A tyrosine, with its broad aromatic face and hydrogen-bonding tip, stands out among the residues of a mostly helical site on GD24865, a protein from Neoptera. The target sequence used here may represent a single domain of that protein.

Target sequence: MPYGHTGVEMLLDRGNKHTYIQCIHQKLYHLTQGDYEEFASIVVAARAAFQITPEGNAQFKDWLQSIKRSKSCKKELWSQINAALQSNSK

Starting design, a 90-residue minibinder: SSREERKRRLRQLIKELREVLNSDDSPDVKIEKVKEILEKFAENAPPSQQILAMTKIDIAERLVKEGKPEKIEKLIEILIAPLEKILAKI

The predicted pose of the binder on its target:
């Protein structure tokens, strides 16, 4: 089953907040422990990208909270995300 | 190998993003090109990289909605840096 169709469809239908969040949770489910460091660095990069606008801090916090609340966000993944965010804080 | 294929895909993504960054295209054209590049990349990407692509497309679309398309060059710069870090770790 190709991954790109589902992901592209969700991005193209940006107005459906539940569909966007649901797609993110599906992709979190497929992360394995070997992927956690890479994903944590992606979260740090997402913070920087959100912050290019003044509205972005609140948007990043909402985005990060949706990841934290996911059943697929295991304790070890969240720990690595927090460590990466603290290491790259200003 | 699978590792070498991931390296090649990331190098190609970085190259395409740099070409858009350095082009004479208007900000609106740069935004559309970045979205197309990220959509193509996401079609065959692992889940963590699909989330990266979805998030960056979402931010690029918000630049249009917020009337700030000129910030696309900063977004591209911010996108390239973490991709280079991921490439170095593969």
């Amino acid at each position: 089953m190709p991954y790109g169709h589902t992901g592209v469809e969700m991005l193209l239908d940006r107005g459906n907040k539940h569909t966007y969040i649901q797609c993110i949770h599906q992709k979190l489910y497929h992360l394995t422990q070997g992927d956690y460091e890479e994903f944590a660095s992606i979260v740090v990069a997402a913070r920087a990208a959100f912050q290019i606008t003044p509205e972005g801090n609140a948007q990043f916090k909402d985005w990060l909270q949706s990841i934290k609340r996911s059943k697929s966000c295991k304790k070890e993944l969240w720990s690595q995300i927090n460590a990466a965010l603290q290491s790259n804080s200003k | 190998s699978s590792r070498e294929e991931r390296k090649r895909r990331l190098r190609q993504l970085i190259k395409e993003l740099r070409e858009v960054l350095n082009s004479d295209d208007s900000p609106d054209v740069k935004i559309e090109k970045v979205k197309e590049i990220l959509e193509k990349f996401a079609e065959n990407a692992p889940p963590s990289q699909q989330i990266l692509a979805m998030t960056k497309i979402d931010i690029a679309e918000r630049l249009v909605k917020e009337g700030k398309p000129e910030k696309i060059e900063k977004l591209i710069e911010i996108l390239i840096a973490p991709l280079e870090k991921i490439l170095a770790k593969i």

All structures and outcomes here are predictions, with no measured affinity behind them. Each variant is made from the best design so far, the incumbent, and compared with it. Mutations always refer to the binder. The starting design cannot be placed on the target with confidence, so it has no dependable contacts.

The first variant combines T55D and E61A, and its predicted affinity is lower than the incumbent's. Both lie in the binder's third helix, where a negative charge is added at one position and removed at another. Neither design has a reliable binding mode, so contacts cannot explain the decline.

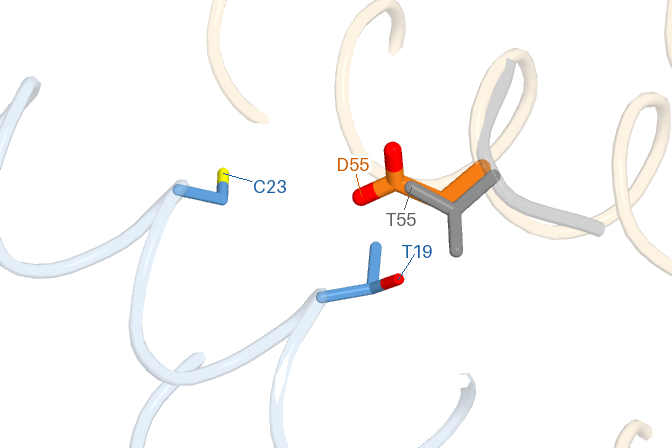
T55D near target T19 and C23, with the old binder overlaid on the new pose; the old side chain is gray, the new one orange and target residues blue. Here and below, any dashes link polar atoms that lie close in one sampled model; the text follows the consensus of the predictions, so the two can differ.

With M54L and E61M, computed binding goes down. The third helix trades a flexible methionine for branched leucine and an acid for a hydrophobic chain. The added nonpolar character brings no trustworthy placement, and the starting design stays.

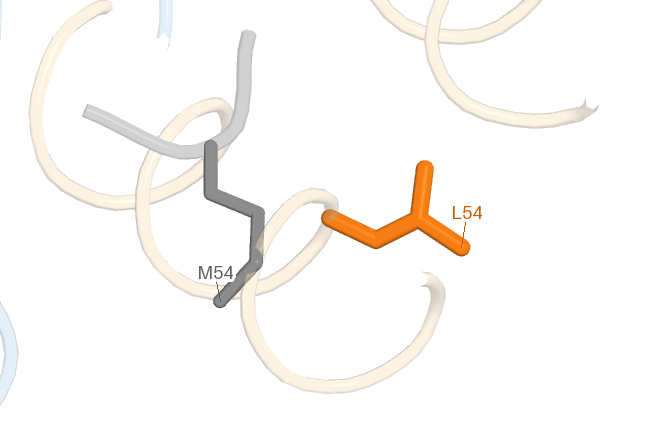
M54L, with the old binder overlaid on the new pose and no target residue near enough to draw.

The predicted effect of D58E with P82W is negative. An acid in the third helix lengthens by one carbon, while a proline in the fourth becomes a bulky aromatic residue. The complex remains too uncertain to show what either touches.

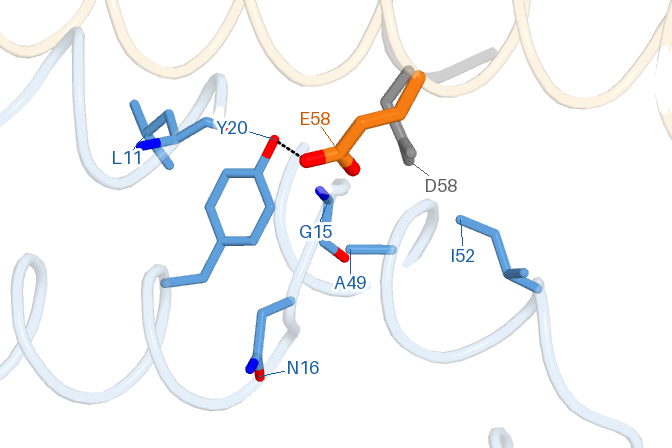
D58E near target L11, G15, N16, Y20, A49 and I52, with the old binder overlaid on the new pose.

A variant carrying I51V and I59S scores below the incumbent in predicted binding. Both mutations shrink isoleucines of the third helix, and serine also adds polarity. Having less hydrophobic surface to bury could be the cost, though no dependable contacts support that inference.

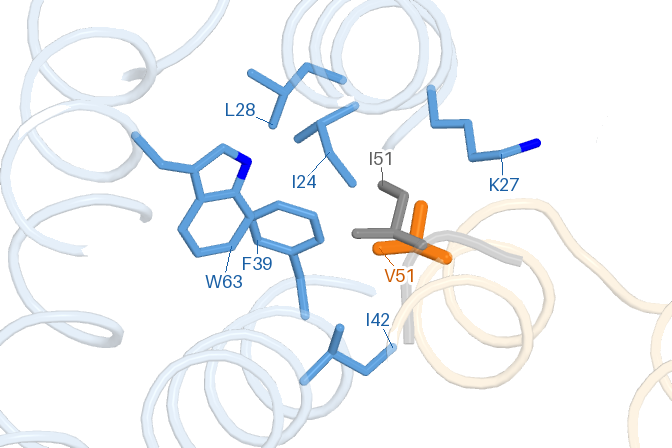
I51V with target I24, K27, L28, F39, I42 and W63.

D58E returns alongside L75E, and predicted affinity is lower. The second mutation puts a charge in place of a fourth-helix leucine, and the docking stays unresolved. Since D58E has a partner in both variants, its own effect is unknown.

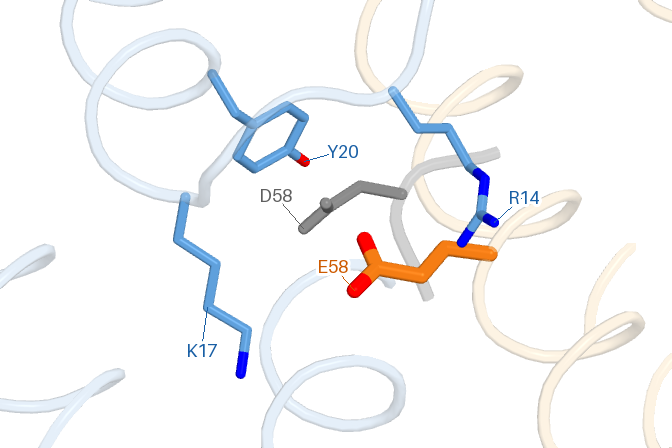
D58E with target R14, K17 and Y20.

M54Q and K65E together send computed binding down. In the third helix, a hydrophobic chain becomes a polar one of similar length and a positive charge turns negative. No credible interface emerges to account for the result.

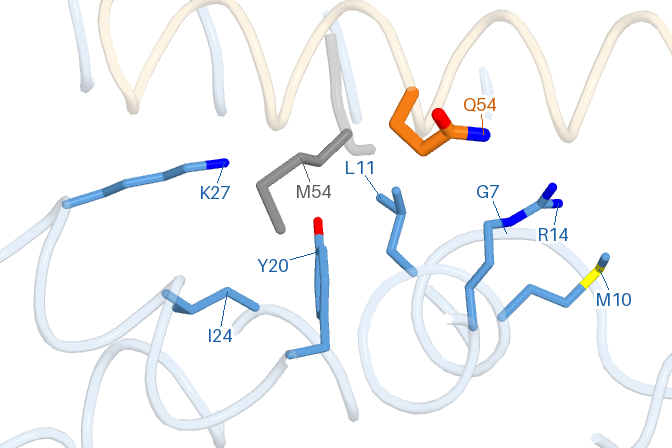
M54Q with target G7, M10, L11, R14, Y20, I24 and K27.

For Q49T with D58Q, the predicted effect is negative. These third-helix mutations shorten one polar side chain and neutralize another. Threonine suits helices less well than glutamine does, but with the placement still uncertain, the cause remains open.

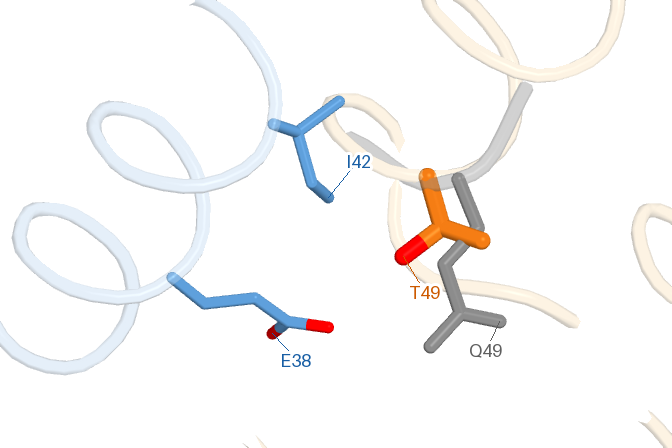
Q49T with target E38 and I42.

The pair E43L and I78M also lowers predicted affinity. Leucine replaces an acid in the second helix, and methionine replaces a stiffer, branched residue in the fourth. Neither can be assigned a partner on the target.

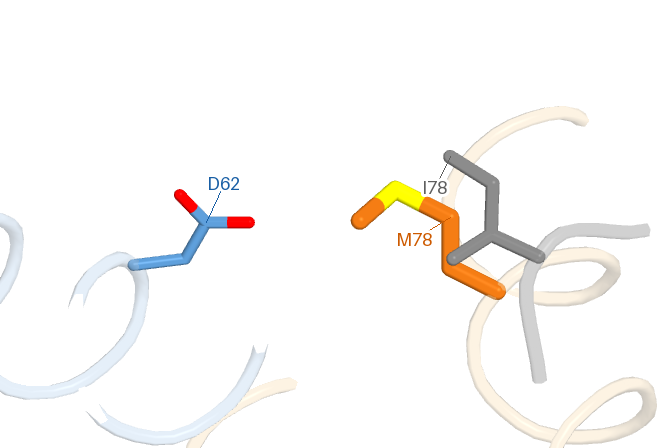
I78M near target D62, with the old binder overlaid on the new pose.

Computed binding goes down with E39R and Q50M. The former reverses a charge in the second helix, and the latter removes a hydrogen-bonding amide from the third. The model again settles on no convincing arrangement of the two proteins.

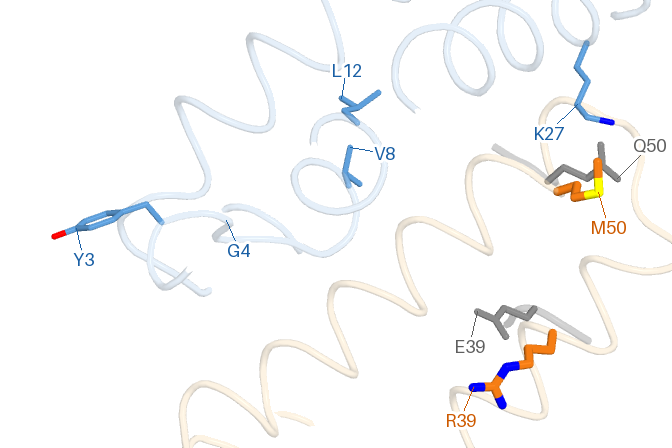
Q50M and E39R with target Y3, G4, V8, L12 and K27.

A42L plus I59E scores below the incumbent in modelled binding. The second helix gains bulk while the third exchanges a hydrophobic residue for an acid. Both polar replacements of binder I59 have now accompanied a decline, although neither is tested alone or yields interpretable contacts.

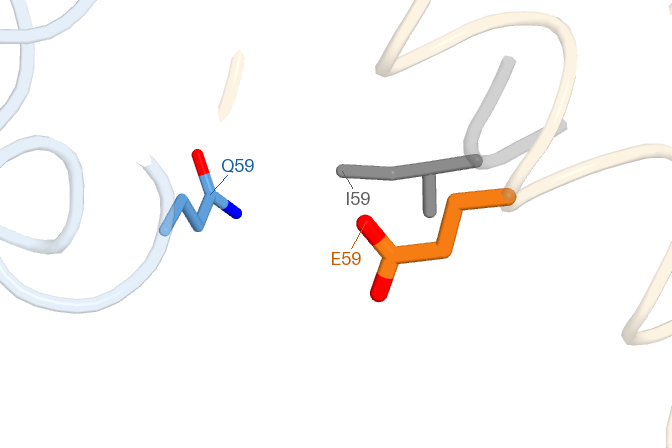
I59E near target Q59, with the old binder overlaid on the new pose.

With L52M and M54R, predicted affinity is lower. The third helix keeps a hydrophobic residue at position 52 and gains a long, positively charged one at 54. The binding mode is still undefined, and the starting design remains the incumbent.

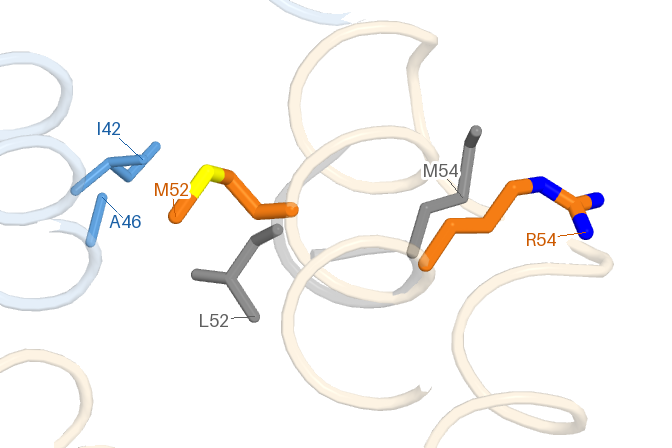
M54R and L52M near target I42 and A46, with the old binder overlaid on the new pose.

The next variant pairs P47D with M54I, and computed binding goes up. The binder now takes a definite position. Its D47, at the beginning of the third helix, rests against target K27 and H30, while its I54 fits against target Y20, I24 and the long side chain of K27.

Aspartate is generally comfortable at the start of a helix, and its charge may suit the neighboring lysine, although no salt bridge is evident. Isoleucine offers a compact hydrophobic shape that plausibly fits this patch better than flexible methionine. The earlier leucine, glutamine and arginine variants suggest that the position may be selective, but each had a different second mutation. Credit belongs to the pair, and both are carried forward in the new incumbent.

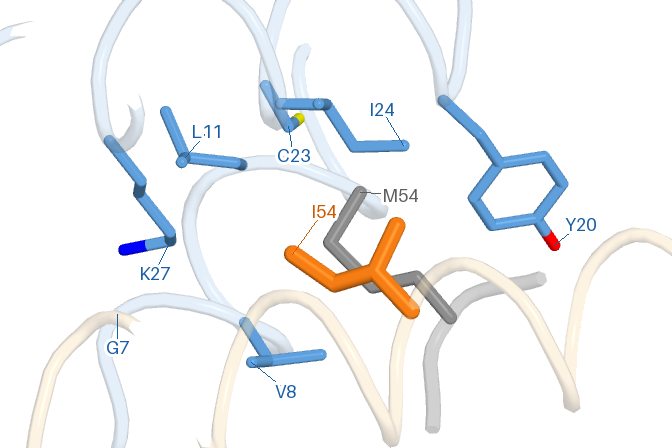
M54I with target G7, V8, L11, Y20, C23, I24 and K27.

Adding N44H and I76L has a negative predicted effect. Binder N44 in the second helix and I76 in the fourth make no persistent contact with the target, yet the variant loses its well-defined placement. Contacts do not explain this; an indirect effect on the binder's own packing is possible.

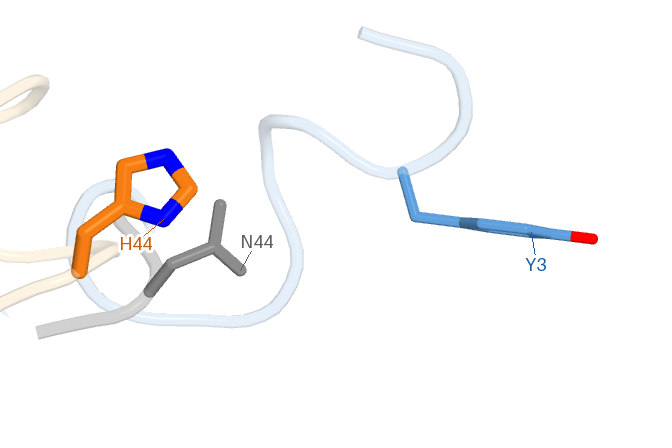
N44H with target Y3.

L52V with L63Y gives a much lower predicted affinity. In the incumbent, these third-helix leucines lie against isoleucines, binder L52 on target I42 and binder L63 on target I52. The variant can no longer be docked reliably. Valine may fall short of its partner, or tyrosine may be too large for its space, and the pair cannot distinguish these possibilities.

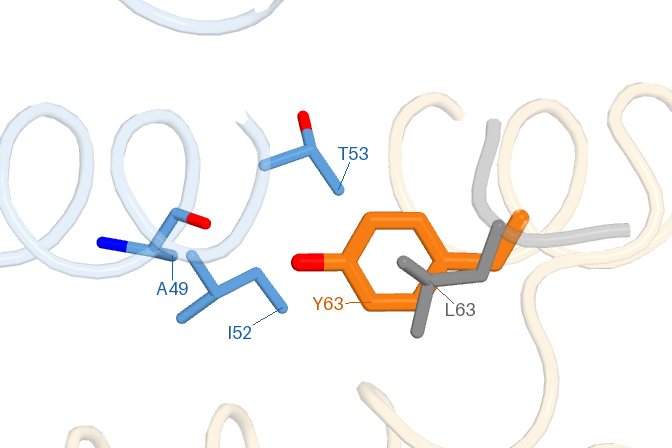
L63Y near target A49, I52 and T53, with the variant overlaid on the earlier design's pose.

When K56Q and P82H are introduced, computed binding goes up sharply. Binder K56 in the third helix had no lasting contact, and the glutamine only grazes target A45 and A49. In the fourth helix, P82 touched target A45. Histidine keeps that contact, extends to target S41 and I42, and hydrogen-bonds to both the side chain and the backbone of S41. Packing also shifts nearby: binder K71 and I78 meet target I52, while binder L63 leaves it and I78 leaves target A49.

Histidine combines a flat ring with polar nitrogens, a plausible match for a serine beside hydrophobic residues. The earlier tryptophan at 82, in another background, gives no sign that size alone suffices. Removing a proline from a helix, or a charge from beside two target alanines, could also help. Neither mutation is isolated, and both enter the incumbent.

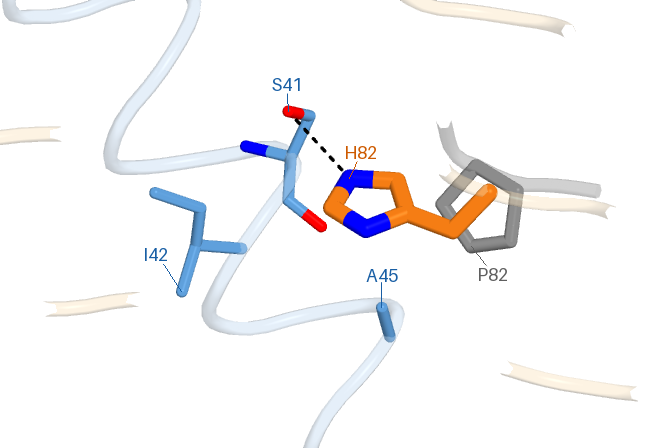
P82H with target S41, I42 and A45.

The predicted effect of I51S with L52R is strongly negative. In the third helix, binder I51 nestles among target I24, K27, L31 and F39, and binder L52 covers target I42. With serine and arginine there, no dependable complex forms. The likely explanation is that a small polar residue leaves a hydrophobic patch unfilled while a charged one faces a surface unable to compensate it.

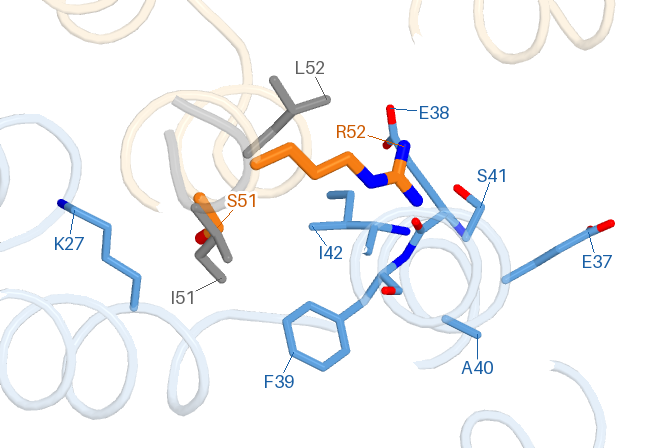
I51S and L52R near target K27, E37, E38, F39, A40, S41 and I42, with the variant overlaid on the earlier design's pose.

I54F with D58W scores far below the incumbent in predicted binding. Both third-helix positions previously touched target Y20, and both still do. However, F54 abandons target I24 and K27 for G7, L11 and C23, while W58 spreads onto target G15, K17 and F50. Binder E61 loses its hydrogen bond and packing with target Y20. Binder R62 moves from target F50 to a hydrogen bond with Q59, and binder Q49 gains one with target E38.

The large rings apparently reach new surface by disturbing the existing fit around the tyrosine, and the new contacts do not repay the loss.

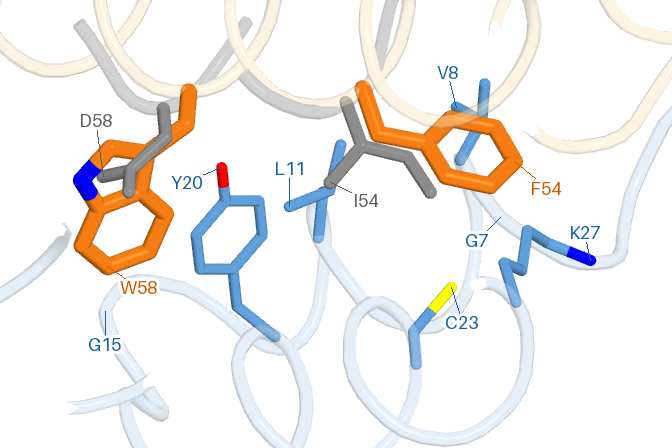
I54F and D58W with target G7, V8, L11, G15, Y20, C23 and K27.

With E66K and K71I, computed binding falls steeply. Binder E66, in the third helix, lay against the like-charged target E55 and hydrogen-bonded to target Q59. Lysine might seem a better neighbor for E55, but it forms no salt bridge and merely brushes Q59. In the fourth helix, I71 retains the lysine's contact with target I52, while farther away binder D47 loses target H30. The missing hydrogen bond may outweigh any relief of repulsion, though K71I could share responsibility.

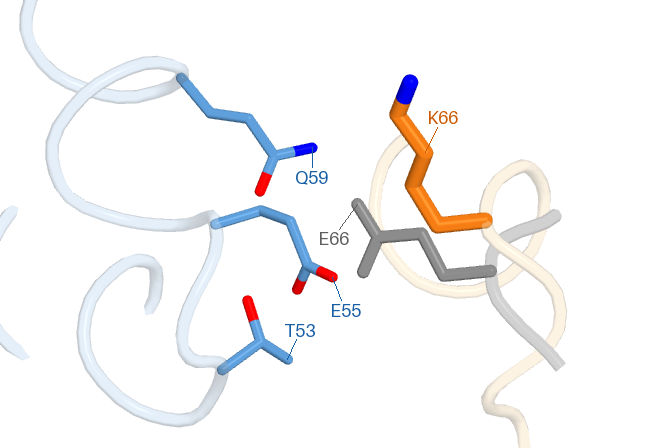
E66K with target T53, E55 and Q59.

Q56W and I57V leave predicted affinity essentially unchanged. In the third helix, tryptophan settles onto target A45 and A49, which glutamine only skimmed, and valine preserves the isoleucine's contact with target Y20. Binder L63 regains target I52, and binder I78 shifts from target I52 back to A49. Binder H82, meanwhile, loses both hydrogen bonds to target S41. Added packing may offset that loss, which suggests that those bonds are not indispensable. The incumbent stays.

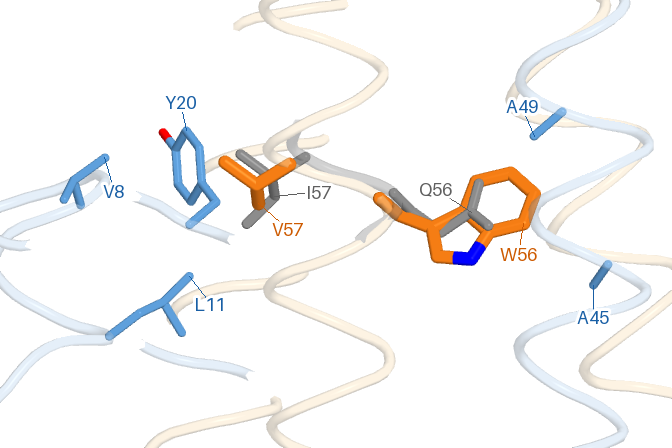
Q56W and I57V with target V8, L11, Y20, A45 and A49.

The best design overall carries P47D, M54I, K56Q and P82H. Its predicted binding is far stronger than that of the starting design, and its interface is modelled with confidence.

Final design: SSREERKRRLRQLIKELREVLNSDDSPDVKIEKVKEILEKFAENAPDSQQILAITQIDIAERLVKEGKPEKIEKLIEILIAHLEKILAKI

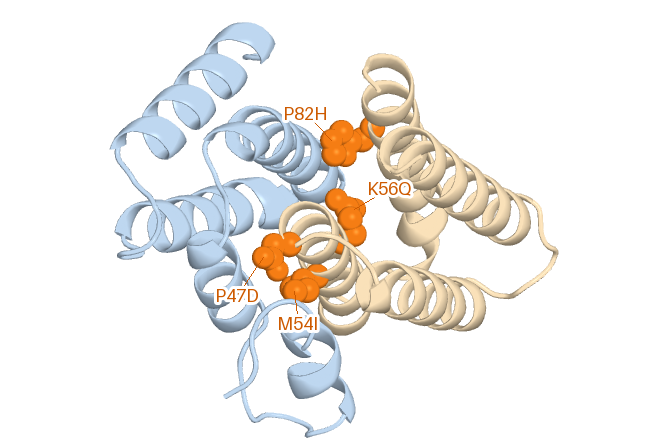
The final complex, with the target pale blue, the binder pale orange and side chains that differ from the start as orange spheres.

For this target, the predictions favor a helix with medium-sized hydrophobic side chains at its center. Binder I51 and I54 cover the patch formed by target Y20, I24, K27, L31 and F39. Binder L52 meets target I42, T55 meets target W63, and I59 meets target A49 and F50. A second helix adds K71, K74, L75 and I78 around target I52.

Around this core, the predictions favor polar groups with well-placed partners: binder D47 beside target K27 and H30, and hydrogen bonds from binder S48 to target E38, Q50 to K27, E61 to Y20, E66 to Q59 and H82 to S41. Binder K68 supplies a salt bridge to target E55. Positions 56 and 57 appear more tolerant, accepting tryptophan and valine together.

The predictions disfavor polar or charged replacements at binder 51 and 52, large aromatics at 54 and 58 together, and the charge reversal at 66 combined with isoleucine at 71. Because every variant changes two residues, these preferences are firmer for the pairs than for any single side chain.